The target is a Helicobacter toxin of the death-on-curing family, part of a type II toxin-antitoxin system. The site combines a helical surface with neighboring loops and the tail of the sequence shown.

Target sequence: MIYINIGEVIDIHNEILELTGGLKGINPTSIGYLGSVLEHIKNDDYYPTFESKMAHLFFSCVKFHPFPDGNKRTAVYLCMHFFFINEKEIIDKLEEKLEKLVLDVAEDKISKDELRTIFKNFSIKVNQKYENKNTHNTTAHKRL

The binder is a nanobody, which starts as: EVQLVESGGGLVQAGGSLRLSCVASGIDLSDTTLAWYRQPPGNERDWVATIRGDKTDYADSVKGRFTVSRDNAKNTLYLQMNSLEPEDTATYYCWDKYIDIWGQGTLVTVSS

This is the structural model for those sequences.
Amino acid sequence: MIYINIGEVIDIHNEILELTGGLKGINPTSIGYLGSVLEHIKNDDYYPTFESKMAHLFFSCVKFHPFPDGNKRTAVYLCMHFFFINEKEIIDKLEEKLEKLVLDVAEDKISKDELRTIFKNFSIKVNQKYENKNTHNTTAHKRL
Amino acid sequence: EVQLVESGGGLVQAGGSLRLSCVASGIDLSDTTLAWYRQPPGNERDWVATIRGDKTDYADSVKGRFTVSRDNAKNTLYLQMNSLEPEDTATYYCWDKYIDIWGQGTLVTVSS
Repeated sequence: MIYINIGEVIDIHNEILELTGGLKGINPTSIGYLGSVLEHIKNDDYYPTFESKMAHLFFSCVKFHPFPDGNKRTAVYLCMHFFFINEKEIIDKLEEKLEKLVLDVAEDKISKDELRTIFKNFSIKVNQKYENKNTHNTTAHKRL
Repeated sequence: EVQLVESGGGLVQAGGSLRLSCVASGIDLSDTTLAWYRQPPGNERDWVATIRGDKTDYADSVKGRFTVSRDNAKNTLYLQMNSLEPEDTATYYCWDKYIDIWGQGTLVTVSS
């Protein structure tokens, strides 16, 4: 297992701000919490699986709000990076799926337990979607 | 391969009941957000019901008649449909929100 350090998180955030703009800076207390999370997920007794480590890290980045801007986008790219450096097989359109997911985490619609199952499923390559054989109905998004 | 497969559709008389199943392969449905949608002939897909963890929600047109549930051991989503009406005639689809995949559908026809 290859782990991310806090410097890499800050680097990812800085790259996002270069692309999107927004307020620079760091919340010192929140960044300290995130640094502790990065160490805690190394303990397999508490976080035994890749998805349990990723769920805790993703959730914490969103909820601790370590930056003035770009916290949700940073969480998305942090997750993609963690998948990549550990050579995980990934679902098609992972970034788009993470963008939906991060909004729901920020709105308290998803627990860490749900995130573990979602991240487990995101480590599975999907070759074909049934939605492509029928009309895609936009009303699908009203009640979720 | 990842799939959602619906079954349990068929022809039923008004007032009758059916139970639809959606079996997943290649993904774990436990604790995830899942939904049933239906597409009446010649119409758009309409939302029917959602299950998120232990929470359920229903379209007004089916509330009190339909029950969504999940069996984690069988990796299966269910829709119990009671007091069926001709307006319930549609192809019923299951959907996994975060994987963003649909099943192939199962046809329900409710005759008067």

Residues are numbered sequentially along each chain, without an antibody numbering scheme. Swaps always refer to the binder, and each round is compared with the reference, the best design so far. All structures and effects on binding are computed estimates, untested by experiment.

## Round 1: CDR1 and CDR3

What does T32V+Y98H+I99T do to the starting design? Predicted binding is weaker. Binder Y98 lies against target L101, D104, I110, I118 and F122 and hydrogen-bonds to D104. Histidine keeps only I118, bonding to target E114 as the pose shifts. T99 gives up isoleucine's packing on target I91, N121 and F122. These losses probably outweigh V32's added contact with target E114.

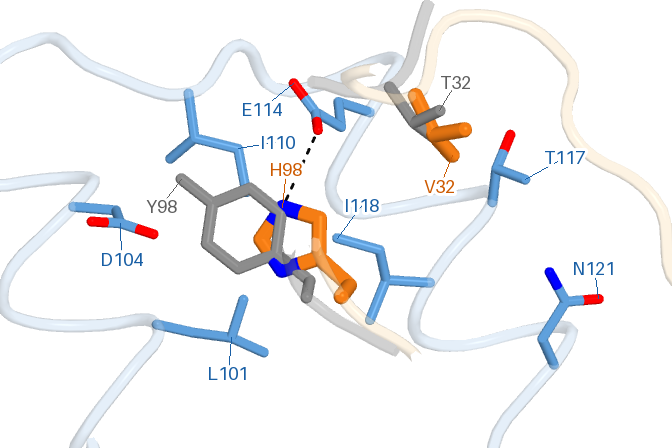
Y98H and T32V near target D104, E114, T117 and I118, with old side chains gray, new ones orange and target residues blue. Throughout, dashed lines are the polar contacts of just the one model drawn; only those that persist from model to model count as bonds in the text.

## Round 2: charges in CDR3

How does K97R+D100I fare? It ranks far worse, with no reliable pose. Binder K97 forms a salt bridge with target D104 and rests on target L144, while D100 only grazes the target. Arginine keeps the charge, so its bulkier tip may fit poorly, though the new isoleucine could also be responsible.

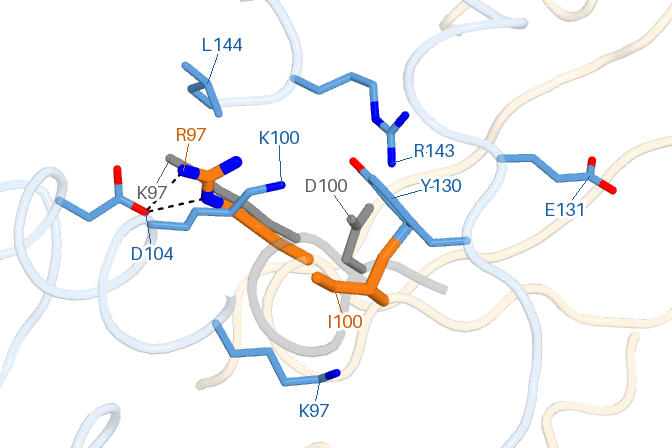
K97R and D100I near target K97, D104 and L144.

## Round 3: neighbors in CDR1

Is D31T+T32I an improvement? The predicted effect is negative. Position 31 trades packing on target E114 for a hydrogen bond to target T117, and I32 reaches target I118 as well as T117. These contacts do not explain the setback.

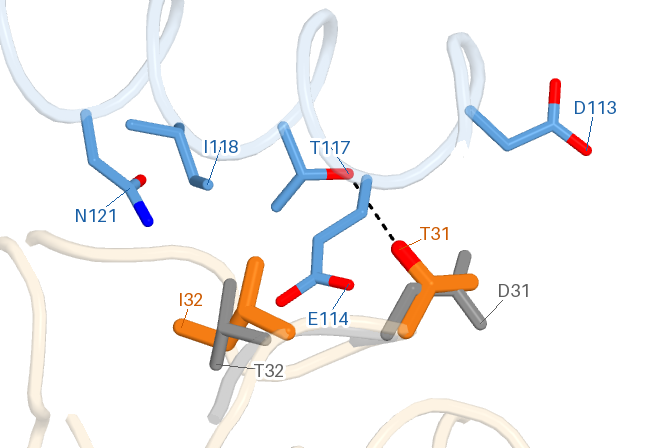
D31T and T32I near target E114, T117 and I118.

## Round 4: hydrophobic side chains

What about G26L+T50F+I101L? It comes out ahead in the prediction and becomes the reference. Binder T50 packs on target L144, whereas phenylalanine covers both R143 and L144. The pose shifts, bringing framework Y37 and W47 onto the target's tail. Both new leucines merely brush the target, so the aromatic ring is the likeliest contributor.

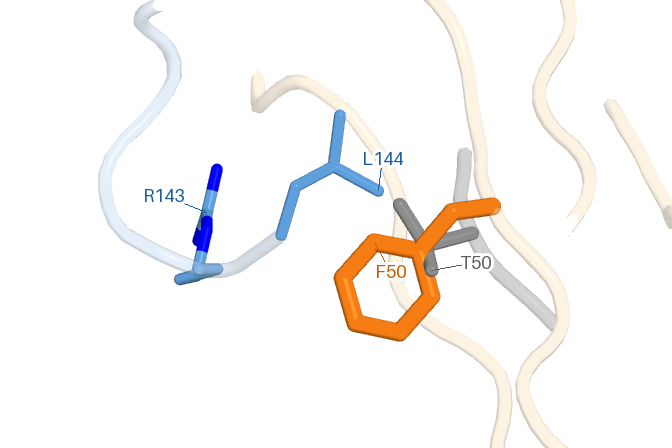
T50F beside target R143 and L144.

## Round 5: positions 31 and 99

Does D31N+I99V help? It is predicted to be beneficial, and both swaps carry forward. N31 touches target E114 as aspartate did, but without a negative charge, which may ease repulsion. The smaller V99 keeps target I91 and N121 and loses F122, a change that offers no obvious explanation for the gain.

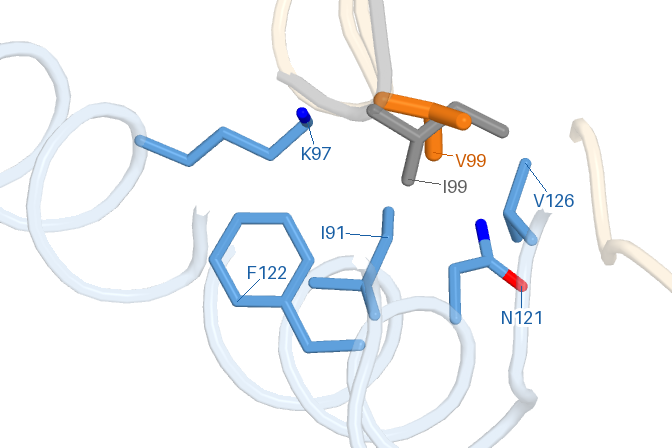
I99V near target I91, N121 and F122.

## Round 6: two CDR3 positions

What follows from K97A+V99L? Predicted binding is much weaker, and the model cannot place the binder with confidence. Alanine can supply neither lysine's salt bridge to target D104 nor its hydrogen bond to the target L144 backbone. Leucine also changes the shape facing target I91 and N121, so the cause remains shared or uncertain.

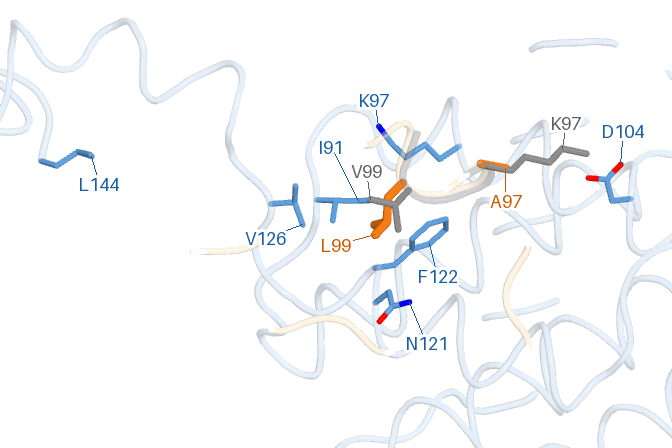
K97A and V99L near target I91, D104, N121 and L144.

## Round 7: introducing charges

Where does I27E+F50R land? It comes out behind in the prediction. E27 still packs on target N121, but R50 hardly reaches target L144 and loses R143, while binder W47 leaves target H141. Replacing a flat ring with a positive charge near the target's arginine plausibly loosens this patch.

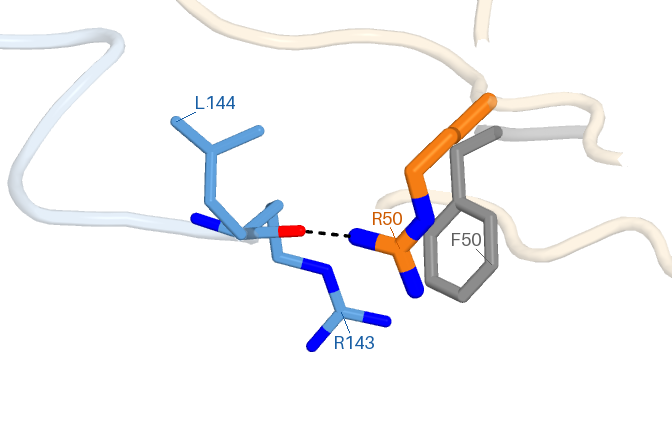
F50R beside target R143 and L144.

## Round 8: earlier residues revisited

What happens with N31D+F50T+L101I, which restores three starting residues? The design ranks worse. T50 has no lasting contact, binder I101 loses leucine's packing on target Y130, and D31 returns an acid to the vicinity of target E114. The pose shifts and further bonds to target R143 disappear. The three reference residues stay, though their individual value is unresolved.

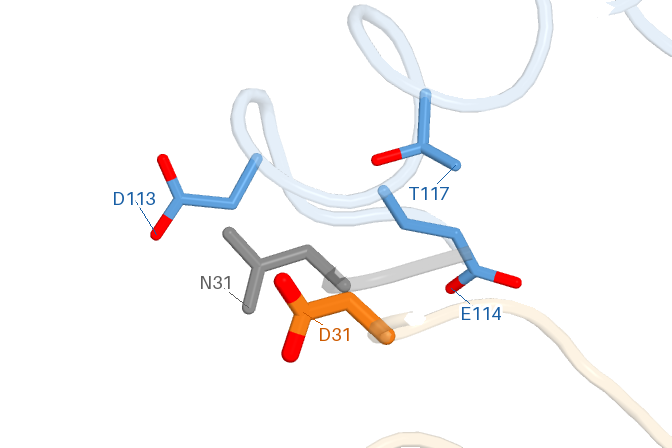
N31D near target D113, E114 and T117.

## Round 9: positions 58 and 99

How does Y58D+V99W compare? The predicted effect is negative. Position 58 makes no steady contact either way. Tryptophan adds target K97 and I124 to valine's partners, but binder D28 loses its salt bridge with target K120, and binder K97 nears the like-charged target K109. The large ring may gain contacts at the expense of the fit elsewhere.

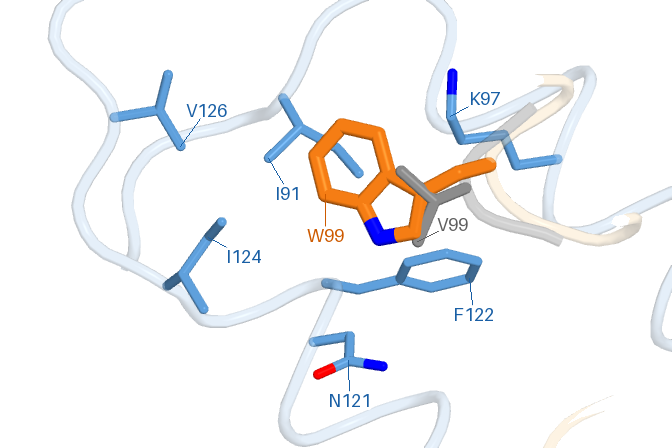
V99W near target I91, K97, N121 and I124.

## Round 10: glutamines in CDR2

And R52Q+G53Q? Predicted binding is stronger, making this the new reference. Binder R52 rests on target K109 and bonds to the target R143 backbone, placing a positive charge among basic residues. Neutral Q52, able to donate and accept hydrogen bonds, links to the target's K109 backbone, E114 and R143. Q53 packs on target E114, replacing glycine's backbone bond. Less repulsion and a richer polar network may account for the gain.

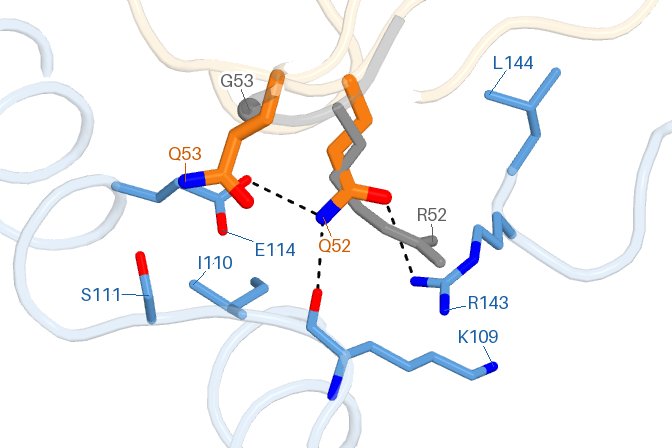
R52Q and G53Q near target K109, E114 and R143.

## Round 11: positions 28 and 99

What comes of D28N+V99I? It falls far behind in the prediction, without a dependable pose. Binder D28 packs on target T117, makes a backbone hydrogen bond with N121 and pairs with K120, a salt bridge asparagine cannot form. Since earlier designs accommodate I99, the lost charge is the stronger suspect.

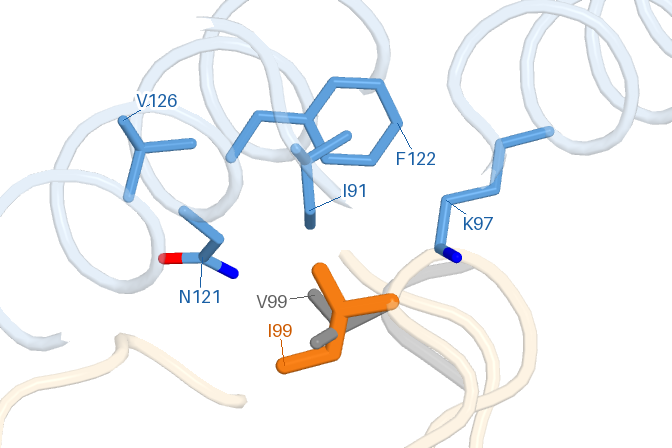
V99I near target I91, N121, F122 and V126.

## Round 12: CDR1 and position 98

How is D28E+S30G+Y98N judged? It is predicted to be strongly deleterious, and no convincing pose emerges. Asparagine is too small to replace tyrosine across the target's L101, I110, I118 and F122 patch. E28 keeps its charge but reaches farther, and glycine loosens the backbone where S30 grazes target T117; either could contribute.

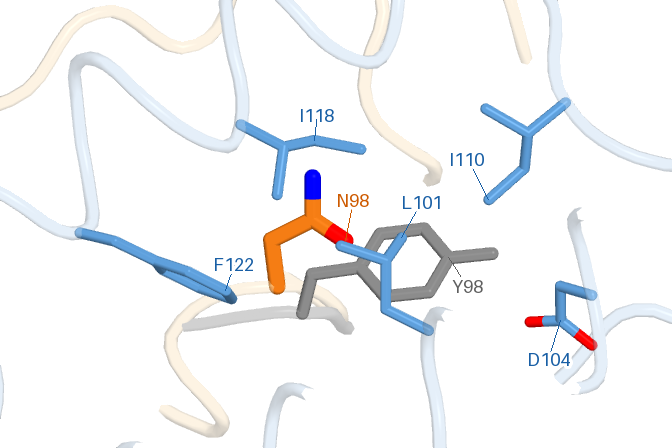
Y98N laid onto the earlier design's pose, near target L101, D104, I110, I118 and F122.

## Round 13: small hydroxyl side chains

What is the effect of D57S+Y98T? It ranks far worse, with the binder's placement uncertain. Binder D57 packs on and hydrogen-bonds to target H141, which the shorter serine may not reach. T98 retains a hydroxyl, but probably cannot span the hydrophobic patch and bond to target D104 as tyrosine does.

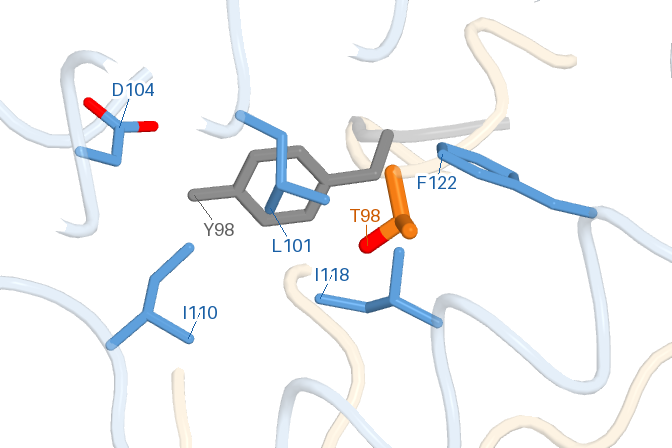
Y98T laid onto the earlier design's pose, near target L101, D104, I110, I118 and F122.

## Round 14: larger residues in CDR1

Does L26F+I27R pay off? The predicted effect is strongly negative. F26 loses leucine's faint contact with target I124. R27 keeps the packing on target N121 and adds a bond to its backbone, but the pose shifts and binder N31 leaves target D113 and E114. The added bulk may displace the loop.

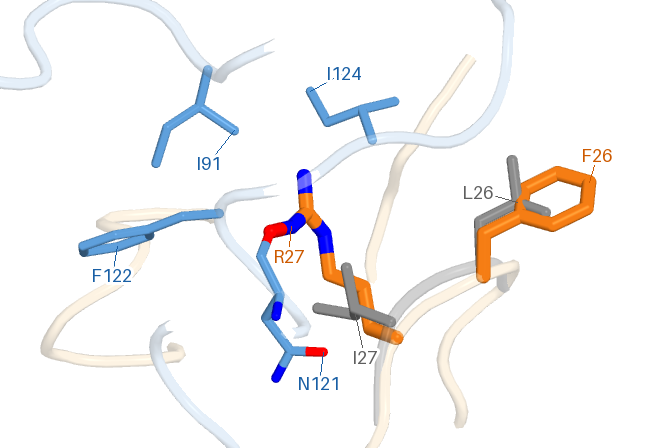
L26F and I27R near target N121, F122 and I124.

## Round 15: proline and glycine

What does K97P+D100G bring? Predicted binding is far weaker, with no trustworthy pose. Proline removes lysine's salt bridge to target D104, its bond to the R143 backbone and its packing on L144. D100 contributes little direct contact, but proline and glycine could both reshape CDR3.

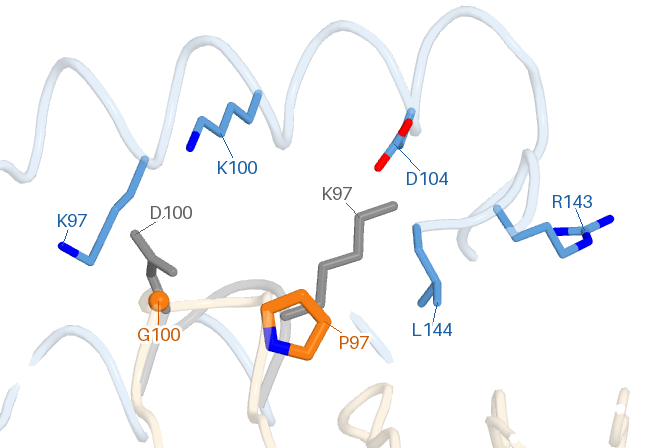
K97P and D100G laid onto the earlier design's pose, near target D104, R143 and L144.

## Round 16: positions 28 and 50

How does D28N+F50Y turn out? It ranks far worse and yields no reliable pose. Tyrosine adds a hydroxyl to the ring lying on target H141, R143 and L144, which could crowd that spot. However, D28N again removes the charge facing target K120, so tyrosine need not be the cause.

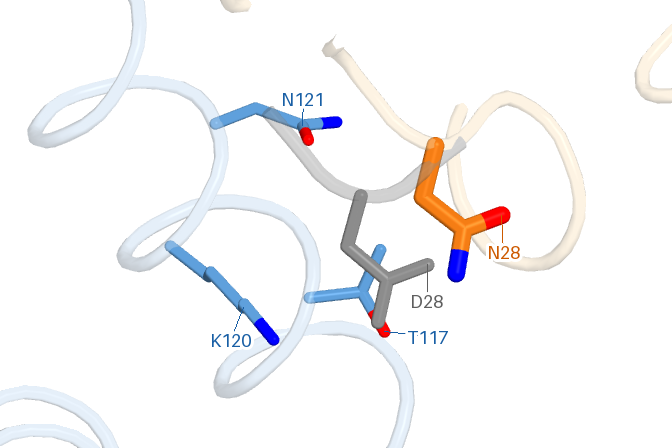
D28N near target T117, K120 and N121.

## What the predictions favor

The best design comes from round 10 and carries G26L+D31N+T50F+R52Q+G53Q+I99V+I101L. It ranks far better than the start, with a confidently predicted interface.

Final sequence: EVQLVESGGGLVQAGGSLRLSCVASLIDLSNTTLAWYRQPPGNERDWVAFIQQDKTDYADSVKGRFTVSRDNAKNTLYLQMNSLEPEDTATYYCWDKYVDLWGQGTLVTVSS

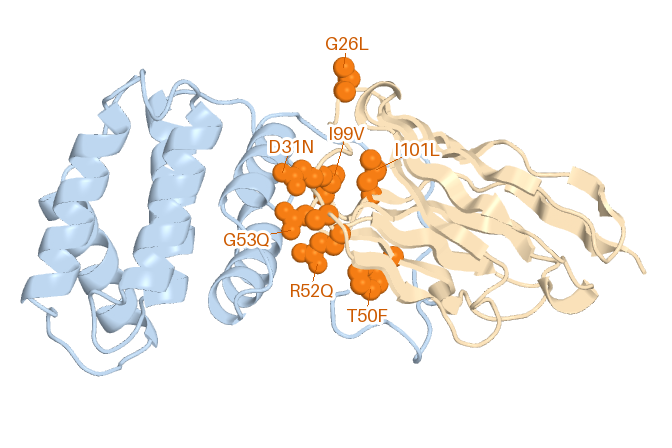
The final complex, with the target pale blue, the binder pale orange and side chains that differ from the start as orange spheres.

Every round combines swaps, so preferences at single positions are inferences. The predictions favor a core of three binder residues: Y98, covering the target's hydrophobic helical patch and bonding to D104; K97, pairing with the same target aspartate; and D28, pairing with target K120. Every variant that changes one of them ranks worse, even with a like-charged replacement.

Around this core, the models prefer phenylalanine at binder position 50 against target H141, R143 and L144, a compact valine at 99, and neutral amides at 31, 52 and 53 near target E114. They argue against a smaller residue at 98, tryptophan at 99, charges at 27, arginine at 50 or 52 near the target's basic residues, and extra contacts that come at the cost of the salt bridges.